# A nanobody against the helical face of an ArsR-type protein

This site poses a problem of mixed chemistry. Its leucine, isoleucine, valine and tyrosine side chains lie among glutamates, a lysine and other polar groups, mostly on helices. A binder has to cover the nonpolar surface while compensating any polar group that it takes away from water.

The target is a bacterial HTH arsR-type domain-containing protein, and the binder is a 124-residue nanobody. All structures and effects described here come from computation, and none from experiment.

Target sequence: MKTEDHSFLKSETIENVSRIFKVLADPTRIKILYLLSQEECNVNHIAEVLEMSQSAVSHQLSMLRNLRLVKYRREEKTLFYSCDDEHVISLLKQAIEHSEHH

Starting nanobody: QVQLQESGGGLVQPGSSLRLSCAASGFSFLLYLMHWVRQAPGKGPEWVSSIIPLGYRTNYATSVKGRFSISRDNPSKTLYLQMNSLRPEDSAVYYCAASDFARPGPESLEFDYRGQGTQVTVSS

Co-folded model of the target and the binder:
């Protein structure tokens, strides 16, 4: 019933935003999102570009997907990952711009 | 105070090479695809080449593929175009351009920023 209260943010929204920033407070996940903002990638490509093991990349992608920061599509036996939507890309862009402005 | 400043143009003979440079400032270079666009007198702009922020994927117009090579040096915020085997039809003003990495492909010619251009003239 708190969903009908429009005077402030819902507790669920606050908790989700908090989890998103906690996940983004990791250099490796930032690198993955930056790469995925430029093109769709399978796990092998991400691992190659970032010089990580495929198992480490898969673990990171699972964490990002659980928060809807990335999505995938299936092409035959391969999953291709990308940023979930334009909001995720915009959030990353704003954070990077802020960091470089100072 | 976004600035894209092209240099390296000139008058050369057919078959010669030129290297264009574009110095970028005033924006977050690592967030932008970089492009070369050219415009000959009396003609519309023609997309030439593009490079993604990380630099490992490049694209070329059919008319220049195999002769031109785009690159970027992210620490120095500089874009390059190596032009080999130049032909008279390559004569144009060459513009450096930038677009947000979330934007549609370069064929739209919709860029967030564009430089002043550098003249390349290929004639005997």

Numbering is sequential along each chain and follows no antibody scheme. Target residues are always labelled as such; all others belong to the nanobody. Each variant is built on the baseline, the best design so far, and compared with it.

In the starting model, CDR1 meets target Y34 and the helical stretch from target K93 to E100. CDR2 covers target Y34, L35, Q38, E39, H45 and V49. CDR3 lies against target Y34, S37, I89 and K93, with nanobody D100 forming a salt bridge to that lysine.

## CDR2 and the surface around target Q38

The first variant is Y32H+L54N+R57W. Y32 has no stable contact, L54 rests against target Y34, L35 and Q38 with a backbone hydrogen bond to the glutamine, and R57 forms a salt bridge with target E39. In the prediction, this looks like a worse binder than the baseline. It cannot be placed reliably, so its contacts are unknown. Losing both a nonpolar side chain and a charge pair is a plausible cause.

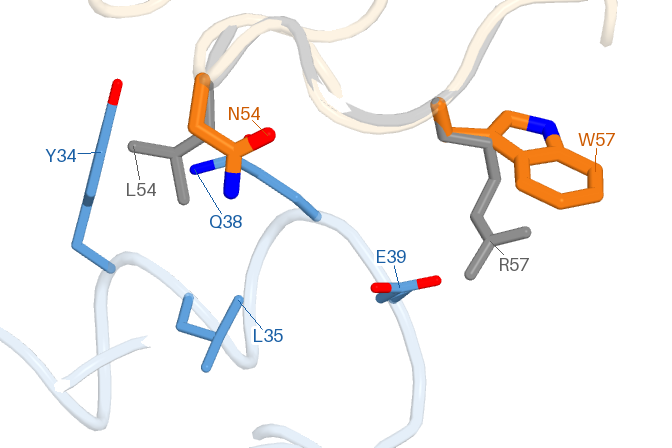
L54N and R57W are overlaid on the baseline pose near target Y34, L35, Q38 and E39, with old side chains gray, new ones orange and target residues blue. Only one of the repeated predictions is pictured each time, with dashes for its possible hydrogen bonds; the text counts only contacts that most of the models share.

L31N+P53H+L54D changes L54 along with P53, which leans on target Q38, and L31, which lies across target K93, I96 and E97. The combination weakens predicted affinity, and no dependable binding geometry emerges. Three nonpolar side chains become polar, and the aspartate may be especially costly to bury near target E39.

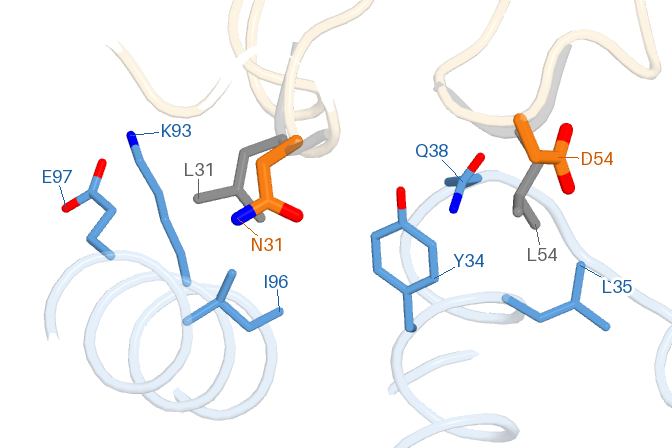
L31N and L54D are overlaid on the baseline pose with target Y34, L35, Q38, K93, I96 and E97.

I52Y+L54V+F101E alters L54, its neighbor I52, which grazes target Q38, and F101, which covers target Y34, S37, I89 and K93. The modelled interaction is weakened, and the nanobody's position becomes uncertain. A carboxylate is probably a poor replacement for a ring beside target I89, although the CDR2 changes could also contribute.

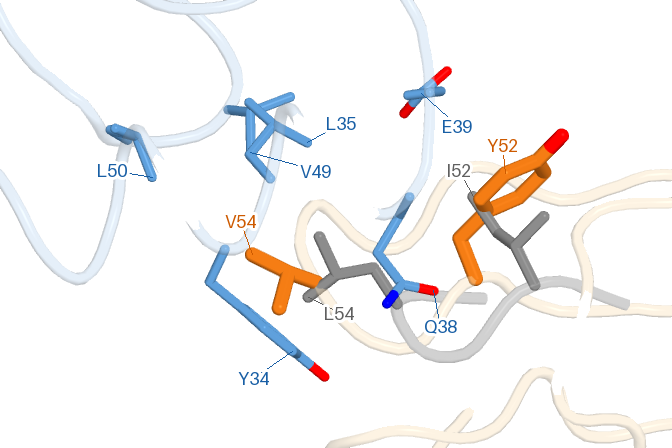
L54V and I52Y are shown with target Y34, L35, Q38, E39 and V49.

L31I+P53N+L54F reshapes the leucines facing target I96 and target Y34 and replaces the proline beside target Q38. It is predicted to impair binding, with no trustworthy structure to inspect. Both leucine positions stay hydrophobic, so side-chain shape may matter, or the loop may depend on the backbone restraint of proline.

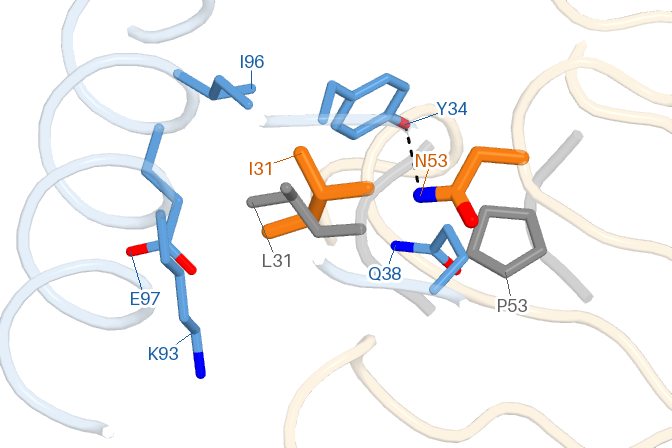
L31I and P53N are shown with target Y34, Q38, K93, I96 and E97.

P53N+L54Y+Y56W changes two residues next to target Q38, plus Y56, which contacts target L35, E39, H45 and V49 and hydrogen bonds to the glutamate and histidine. The computed effect is unfavorable, and the arrangement of the complex is unresolved. Tryptophan lacks the tyrosine hydroxyl, and two enlarged side chains might crowd the loop.

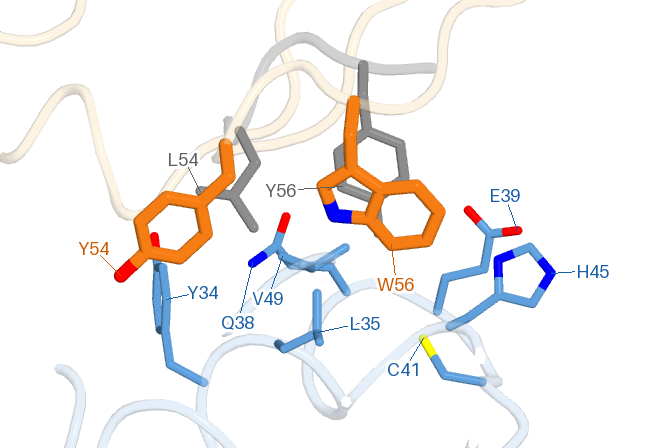
Y56W and L54Y appear beside target Y34, L35, Q38, E39, H45 and V49.

L54R+R57K+A102V replaces the leucine on target Y34 and L35, the arginine paired with target E39, and an alanine that just reaches target I89. Versus the baseline, it is expected to bind worse. The model offers no firm placement. Lysine preserves the charge at 57, so suspicion falls more naturally on the new charge at 54, though nothing isolates it.

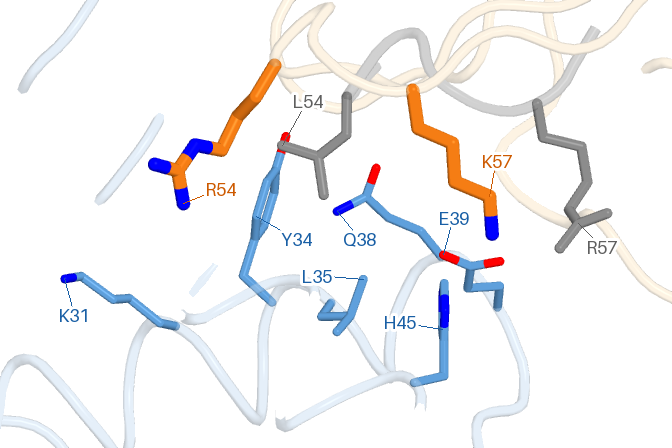
L54R and R57K appear beside target Y34, L35, Q38, E39 and H45.

## CDR1, CDR3 and the helix from target E86 to E100

In S28R+L31E+R57K, the outgoing residues supply a hydrogen bond to target E100, packing around target I96 and the salt bridge to target E39, respectively. The modelled variant looks like a worse binder than the baseline, and its contacts cannot be assigned. Glutamate at 31 would bring negative charge close to target E97, which may be part of the cost.

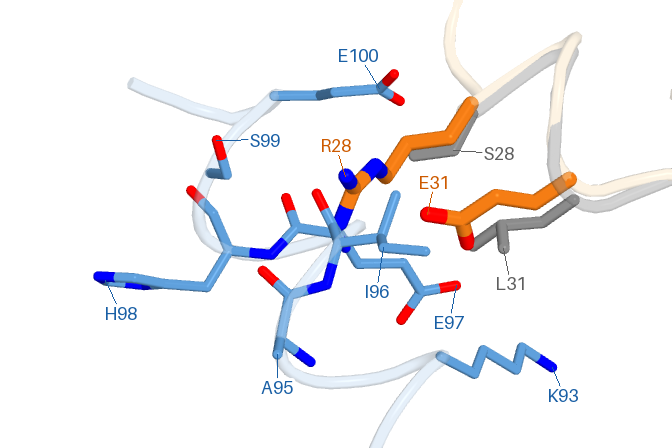
L31E and S28R are overlaid on the baseline pose near target K93, I96, E97 and E100.

L33F+A102L+P104K comes next. Neither L33 nor P104 holds a consistent contact, and A102 only brushes target I89. This set greatly improves predicted affinity and becomes the baseline, with all three substitutions carried forward.

F33 now rests against target Q38, and L102 reaches target E86 and I89. K104 has no persistent partner in this model, and L54 loses its contact with target L35. The larger side chains at 33 and 102 probably cover surface that was left open, but their separate contributions are unknown.

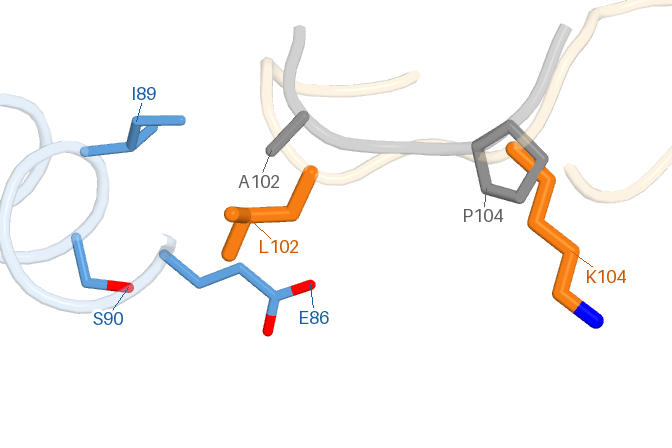
A102L and P104K are shown with target E86, I89 and S90.

L30K+F101I+P106G is built on that design. L30 makes a backbone hydrogen bond to target Y34, F101 now sits against target Y34, S37, Q38 and I89, and P106 has no regular contact. The predicted interaction is strengthened, and all three substitutions join the baseline.

K30 keeps the backbone bond, which needs no particular side chain. I101 has a smaller footprint, on target S37 and I89, while L102 adds target S90 and L54 regains target L35. The smaller residue at 101, perhaps helped by a flexible glycine, may let the surrounding loops settle more closely.

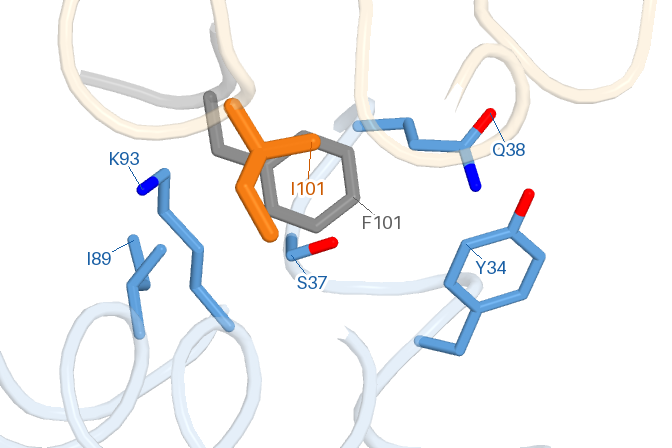
F101I is shown with target Y34, S37, Q38, I89 and K93.

S28Y+I101H+L102H replaces the serine bonded to target E100 and the aliphatic pair that spans target S37, E86, I89 and S90. In the model, it appears to impair binding severely. Y28 keeps the hydrogen bond and adds packing against target E97 and E100, but H101 only skims target E86, S90 and K93, and H102 hardly reaches target Q38.

Elsewhere, K30 trades its bond to target Y34 for a salt bridge with target E100, and L31 picks up target Y34. L54 loses target L35, and Y56 loses target V49. The whole interface seems to shift, plausibly because polar rings cannot reproduce the aliphatic fit around target I89.

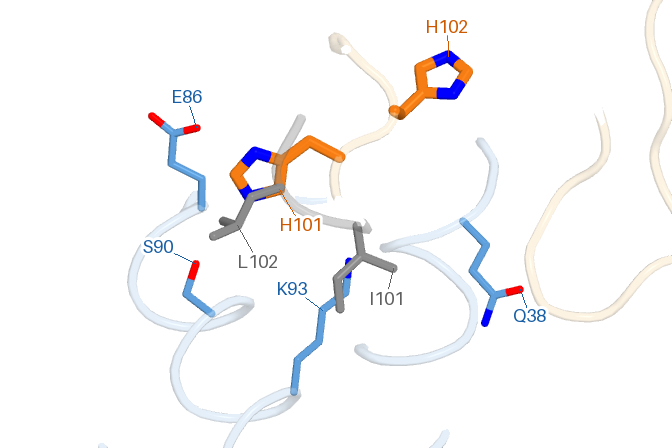
I101H and L102H appear with target Q38, E86, S90 and K93, with the baseline nanobody overlaid on the variant's pose.

## The patch at target E39, H45 and V49

Y56L+I101V+L102T shrinks the tyrosine bonded to target E39 and H45 and both residues on target I89. The predicted effect is strongly unfavorable. L56 retains only target V49, while V101 and T102 retain only target I89. K30 gains a salt bridge to target E100, which apparently cannot offset the lost hydrogen bonds and thinner packing in two loops.

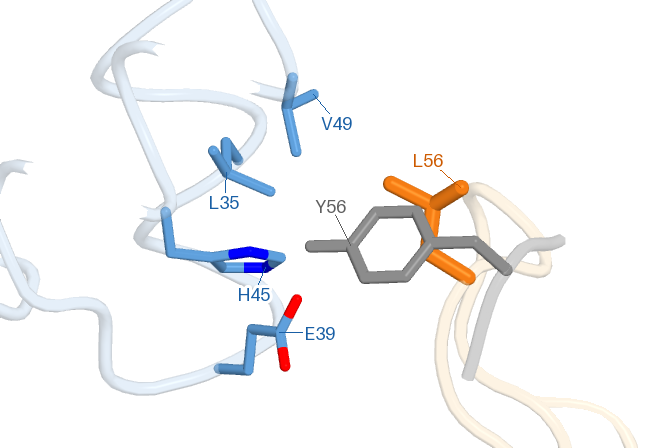
Y56L is shown with target L35, E39, H45 and V49.

S28G+Y56F+R57S changes three polar contacts: S28 to target E100, Y56 to target E39 and H45, and R57 to target E39. Versus the baseline, the variant is computed to bind far worse. F56 still lies against target L35, H45 and V49 but makes no hydrogen bonds. S57 offers target E39 a hydrogen bond in place of the salt bridge, and G28 holds no contact. Since most of the ring packing survives, the result suggests that these polar interactions matter as a group.

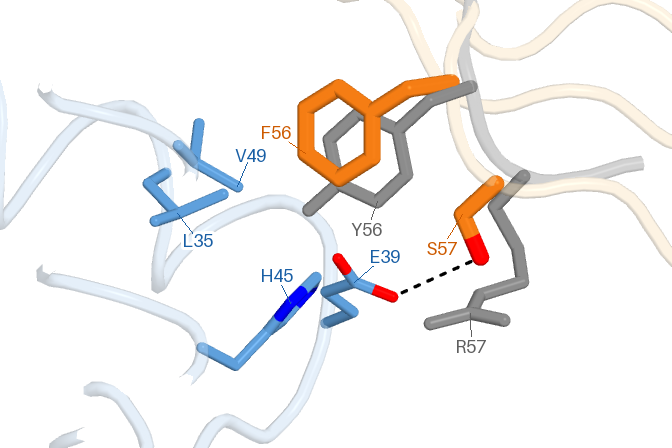
Y56F and R57S appear beside target L35, E39, H45 and V49.

F33W+Y56R+I101F alters the ring on target Q38, the tyrosine spanning target L35, E39, H45 and V49, and the isoleucine on target S37 and I89. By prediction, it looks like a much worse binder. R56 forms a salt bridge with target E39 and touches target V49, but gives up target L35 and H45. W33 makes only glancing contact with target Q38.

F101 spreads over target Y34, S37, I89 and K93, while L31 loses target K93 and L102 loses target E86. K30 gains packing and a salt bridge with target E100. Added charge pairs seem unable to compensate for a disturbed fit.

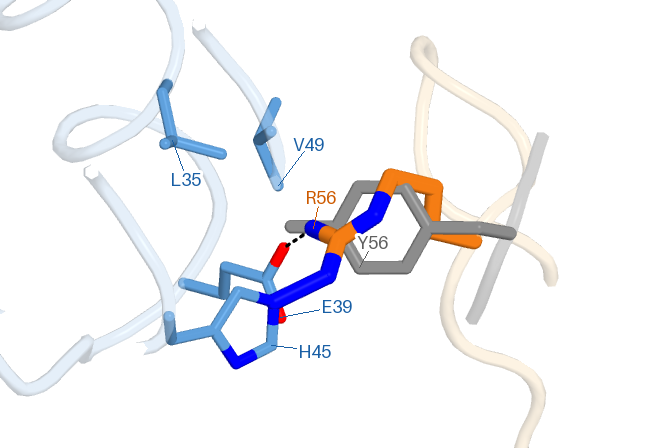
Y56R is shown with target L35, E39, H45 and V49.

## Across the three loops

S28R+K30R+Y32A is confined to CDR1, where S28 bonds to target E100, K30 has its backbone bond to target Y34, and Y32 lightly touches target K93 and E97. It sharply weakens predicted affinity and yields no reliable complex. Arginine might seem suited to the nearby glutamates, and the contacts do not explain the result. A structural role for Y32 is one possibility.

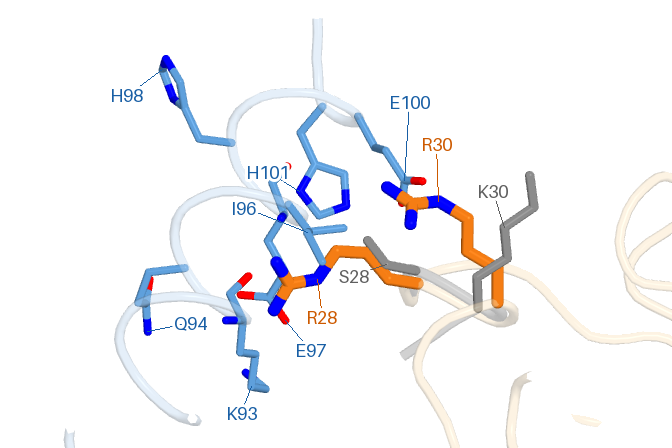
S28R and K30R are overlaid on the baseline pose near target K93, I96, E97 and E100.

In I52H+P53A+R57H, the original isoleucine sits at the fringe of target Q38 and E39, the proline rests on that glutamine, and the arginine pairs with that glutamate. The computed interaction is greatly weakened, with no settled binding mode. Histidine is shorter than arginine and mostly neutral, so the salt bridge probably goes, and alanine may loosen the loop.

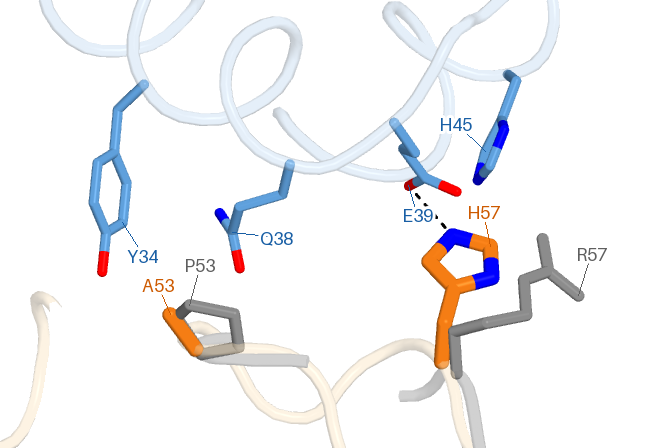
P53A and R57H appear beside target Y34, Q38, E39 and H45.

F33W+I101F+L102V changes the phenylalanine against target Q38 and the CDR3 pair around target I89. It is predicted to impair binding heavily, and the structure is too uncertain to give contacts. Phenylalanine at 101 is compatible with earlier baselines, so the bulkier ring at 33, the shorter reach at 102 or the combination may explain the size of the loss.

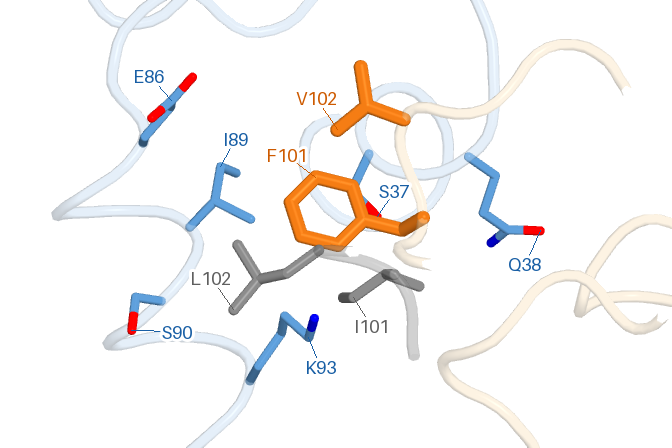
I101F and L102V are shown with target S37, Q38, E86, I89, S90 and K93.

L54I+Y56P+R57Y replaces the CDR2 residues that together cover target Y34, L35, Q38, E39, H45 and V49. The modelled effect is very unfavorable, and no clear docking position is found. Proline removes the ring and hydroxyl while constraining the backbone, and tyrosine at 57 carries no positive charge, so target E39 likely loses both of its usual interactions.

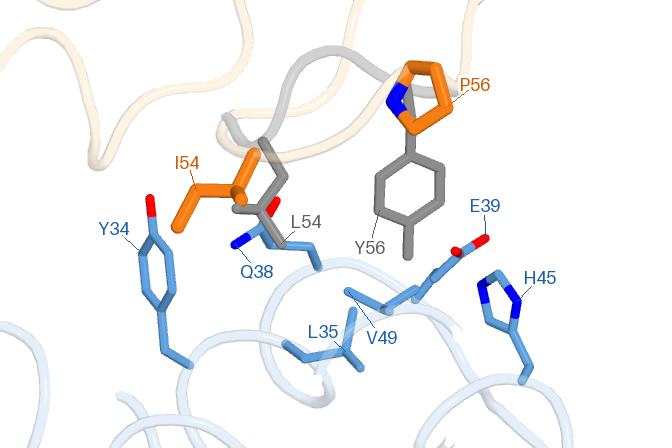
Y56P and L54I are overlaid on the baseline pose with target Y34, L35, Q38, E39, H45 and V49.

S28D+L54I+I101A changes one contact in each loop: S28 with target E100, L54 with target Y34, L35 and Q38, and I101 with target S37 and I89. The variant is expected to bind far worse than the baseline, and its orientation remains undetermined. Aspartate may repel target E100, and alanine offers little packing surface, so the subtler change at 54 cannot be judged alone.

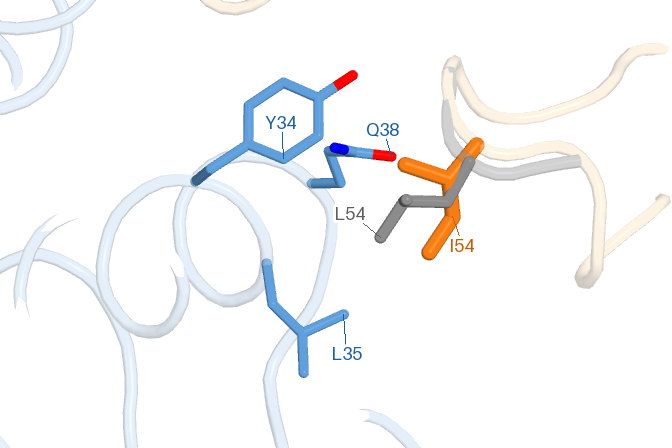
L54I is shown with target Y34, L35 and Q38.

I52L+Y56R+L102F replaces a marginal neighbor of target Q38 and E39, the tyrosine bonded to target E39 and H45, and the leucine on target E86, I89 and S90. It looks like a far worse binder in the prediction, which gives no credible geometry. Arginine probably again fails to replace the tyrosine's combined packing and bonding, and a rigid ring at 102 may fit the helix poorly.

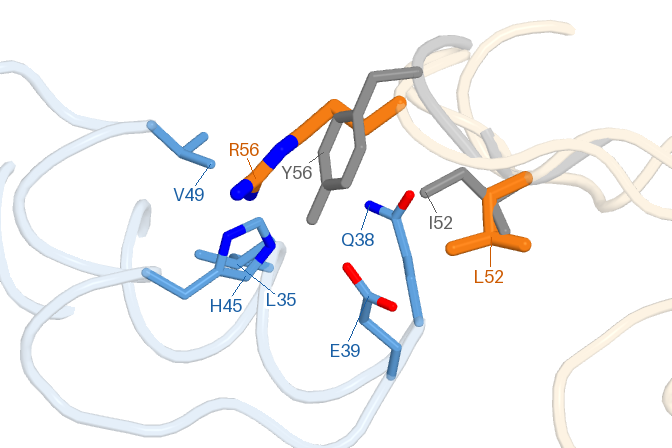
Y56R and I52L are overlaid on the baseline pose with target L35, Q38, E39, H45 and V49.

## The whole interface

The best design overall is L30K+L33F+F101I+A102L+P104K+P106G, which is predicted to bind far better than the starting nanobody. Its interface is modelled with confidence and includes a hydrogen bond from K104 to the backbone of target S37, a contact not evident when that lysine first enters.

Final nanobody: QVQLQESGGGLVQPGSSLRLSCAASGFSFKLYFMHWVRQAPGKGPEWVSSIIPLGYRTNYATSVKGRFSISRDNPSKTLYLQMNSLRPEDSAVYYCAASDILRKGGESLEFDYRGQGTQVTVSS

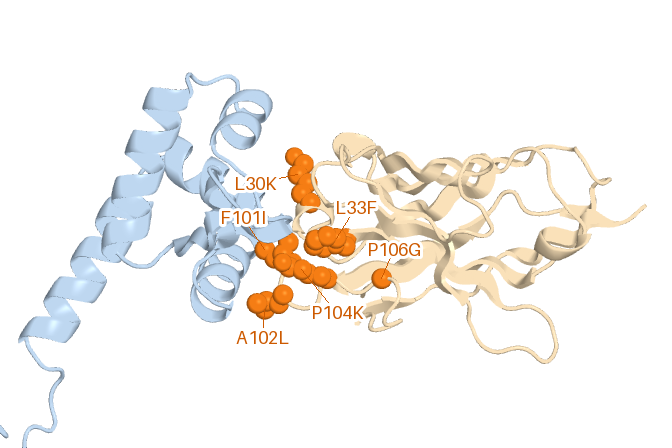
The final complex is shown with the target pale blue, the nanobody pale orange and the side chains that differ from the start as orange spheres.

Every variant carries three substitutions, so preferences at single positions are inferences. In CDR2, the predictions favor P53 and L54 against the surface formed by target Y34, L35 and Q38. They favor tyrosine at 56, with a ring for target L35 and V49 and a hydroxyl for target E39 and H45, and arginine at 57 to pair with target E39. Every variant that changes one of these four has weaker predicted binding.

In CDR3, the models favor medium-sized aliphatic side chains, I101 and L102, around target I89, beside the salt bridge from D100 to target K93, which is never varied. In CDR1, they favor phenylalanine at 33 against target Q38, leucine at 31 over target I96, and a small hydrogen-bond donor at 28 for target E100.

The predictions argue against putting polar or charged groups at the nonpolar contacts, shortening the CDR3 pair, enlarging F33 to tryptophan, or giving up close packing for an extra salt bridge. They favor keeping the CDR2 network intact while well-fitted nonpolar side chains cover the surface around target Q38 and I89.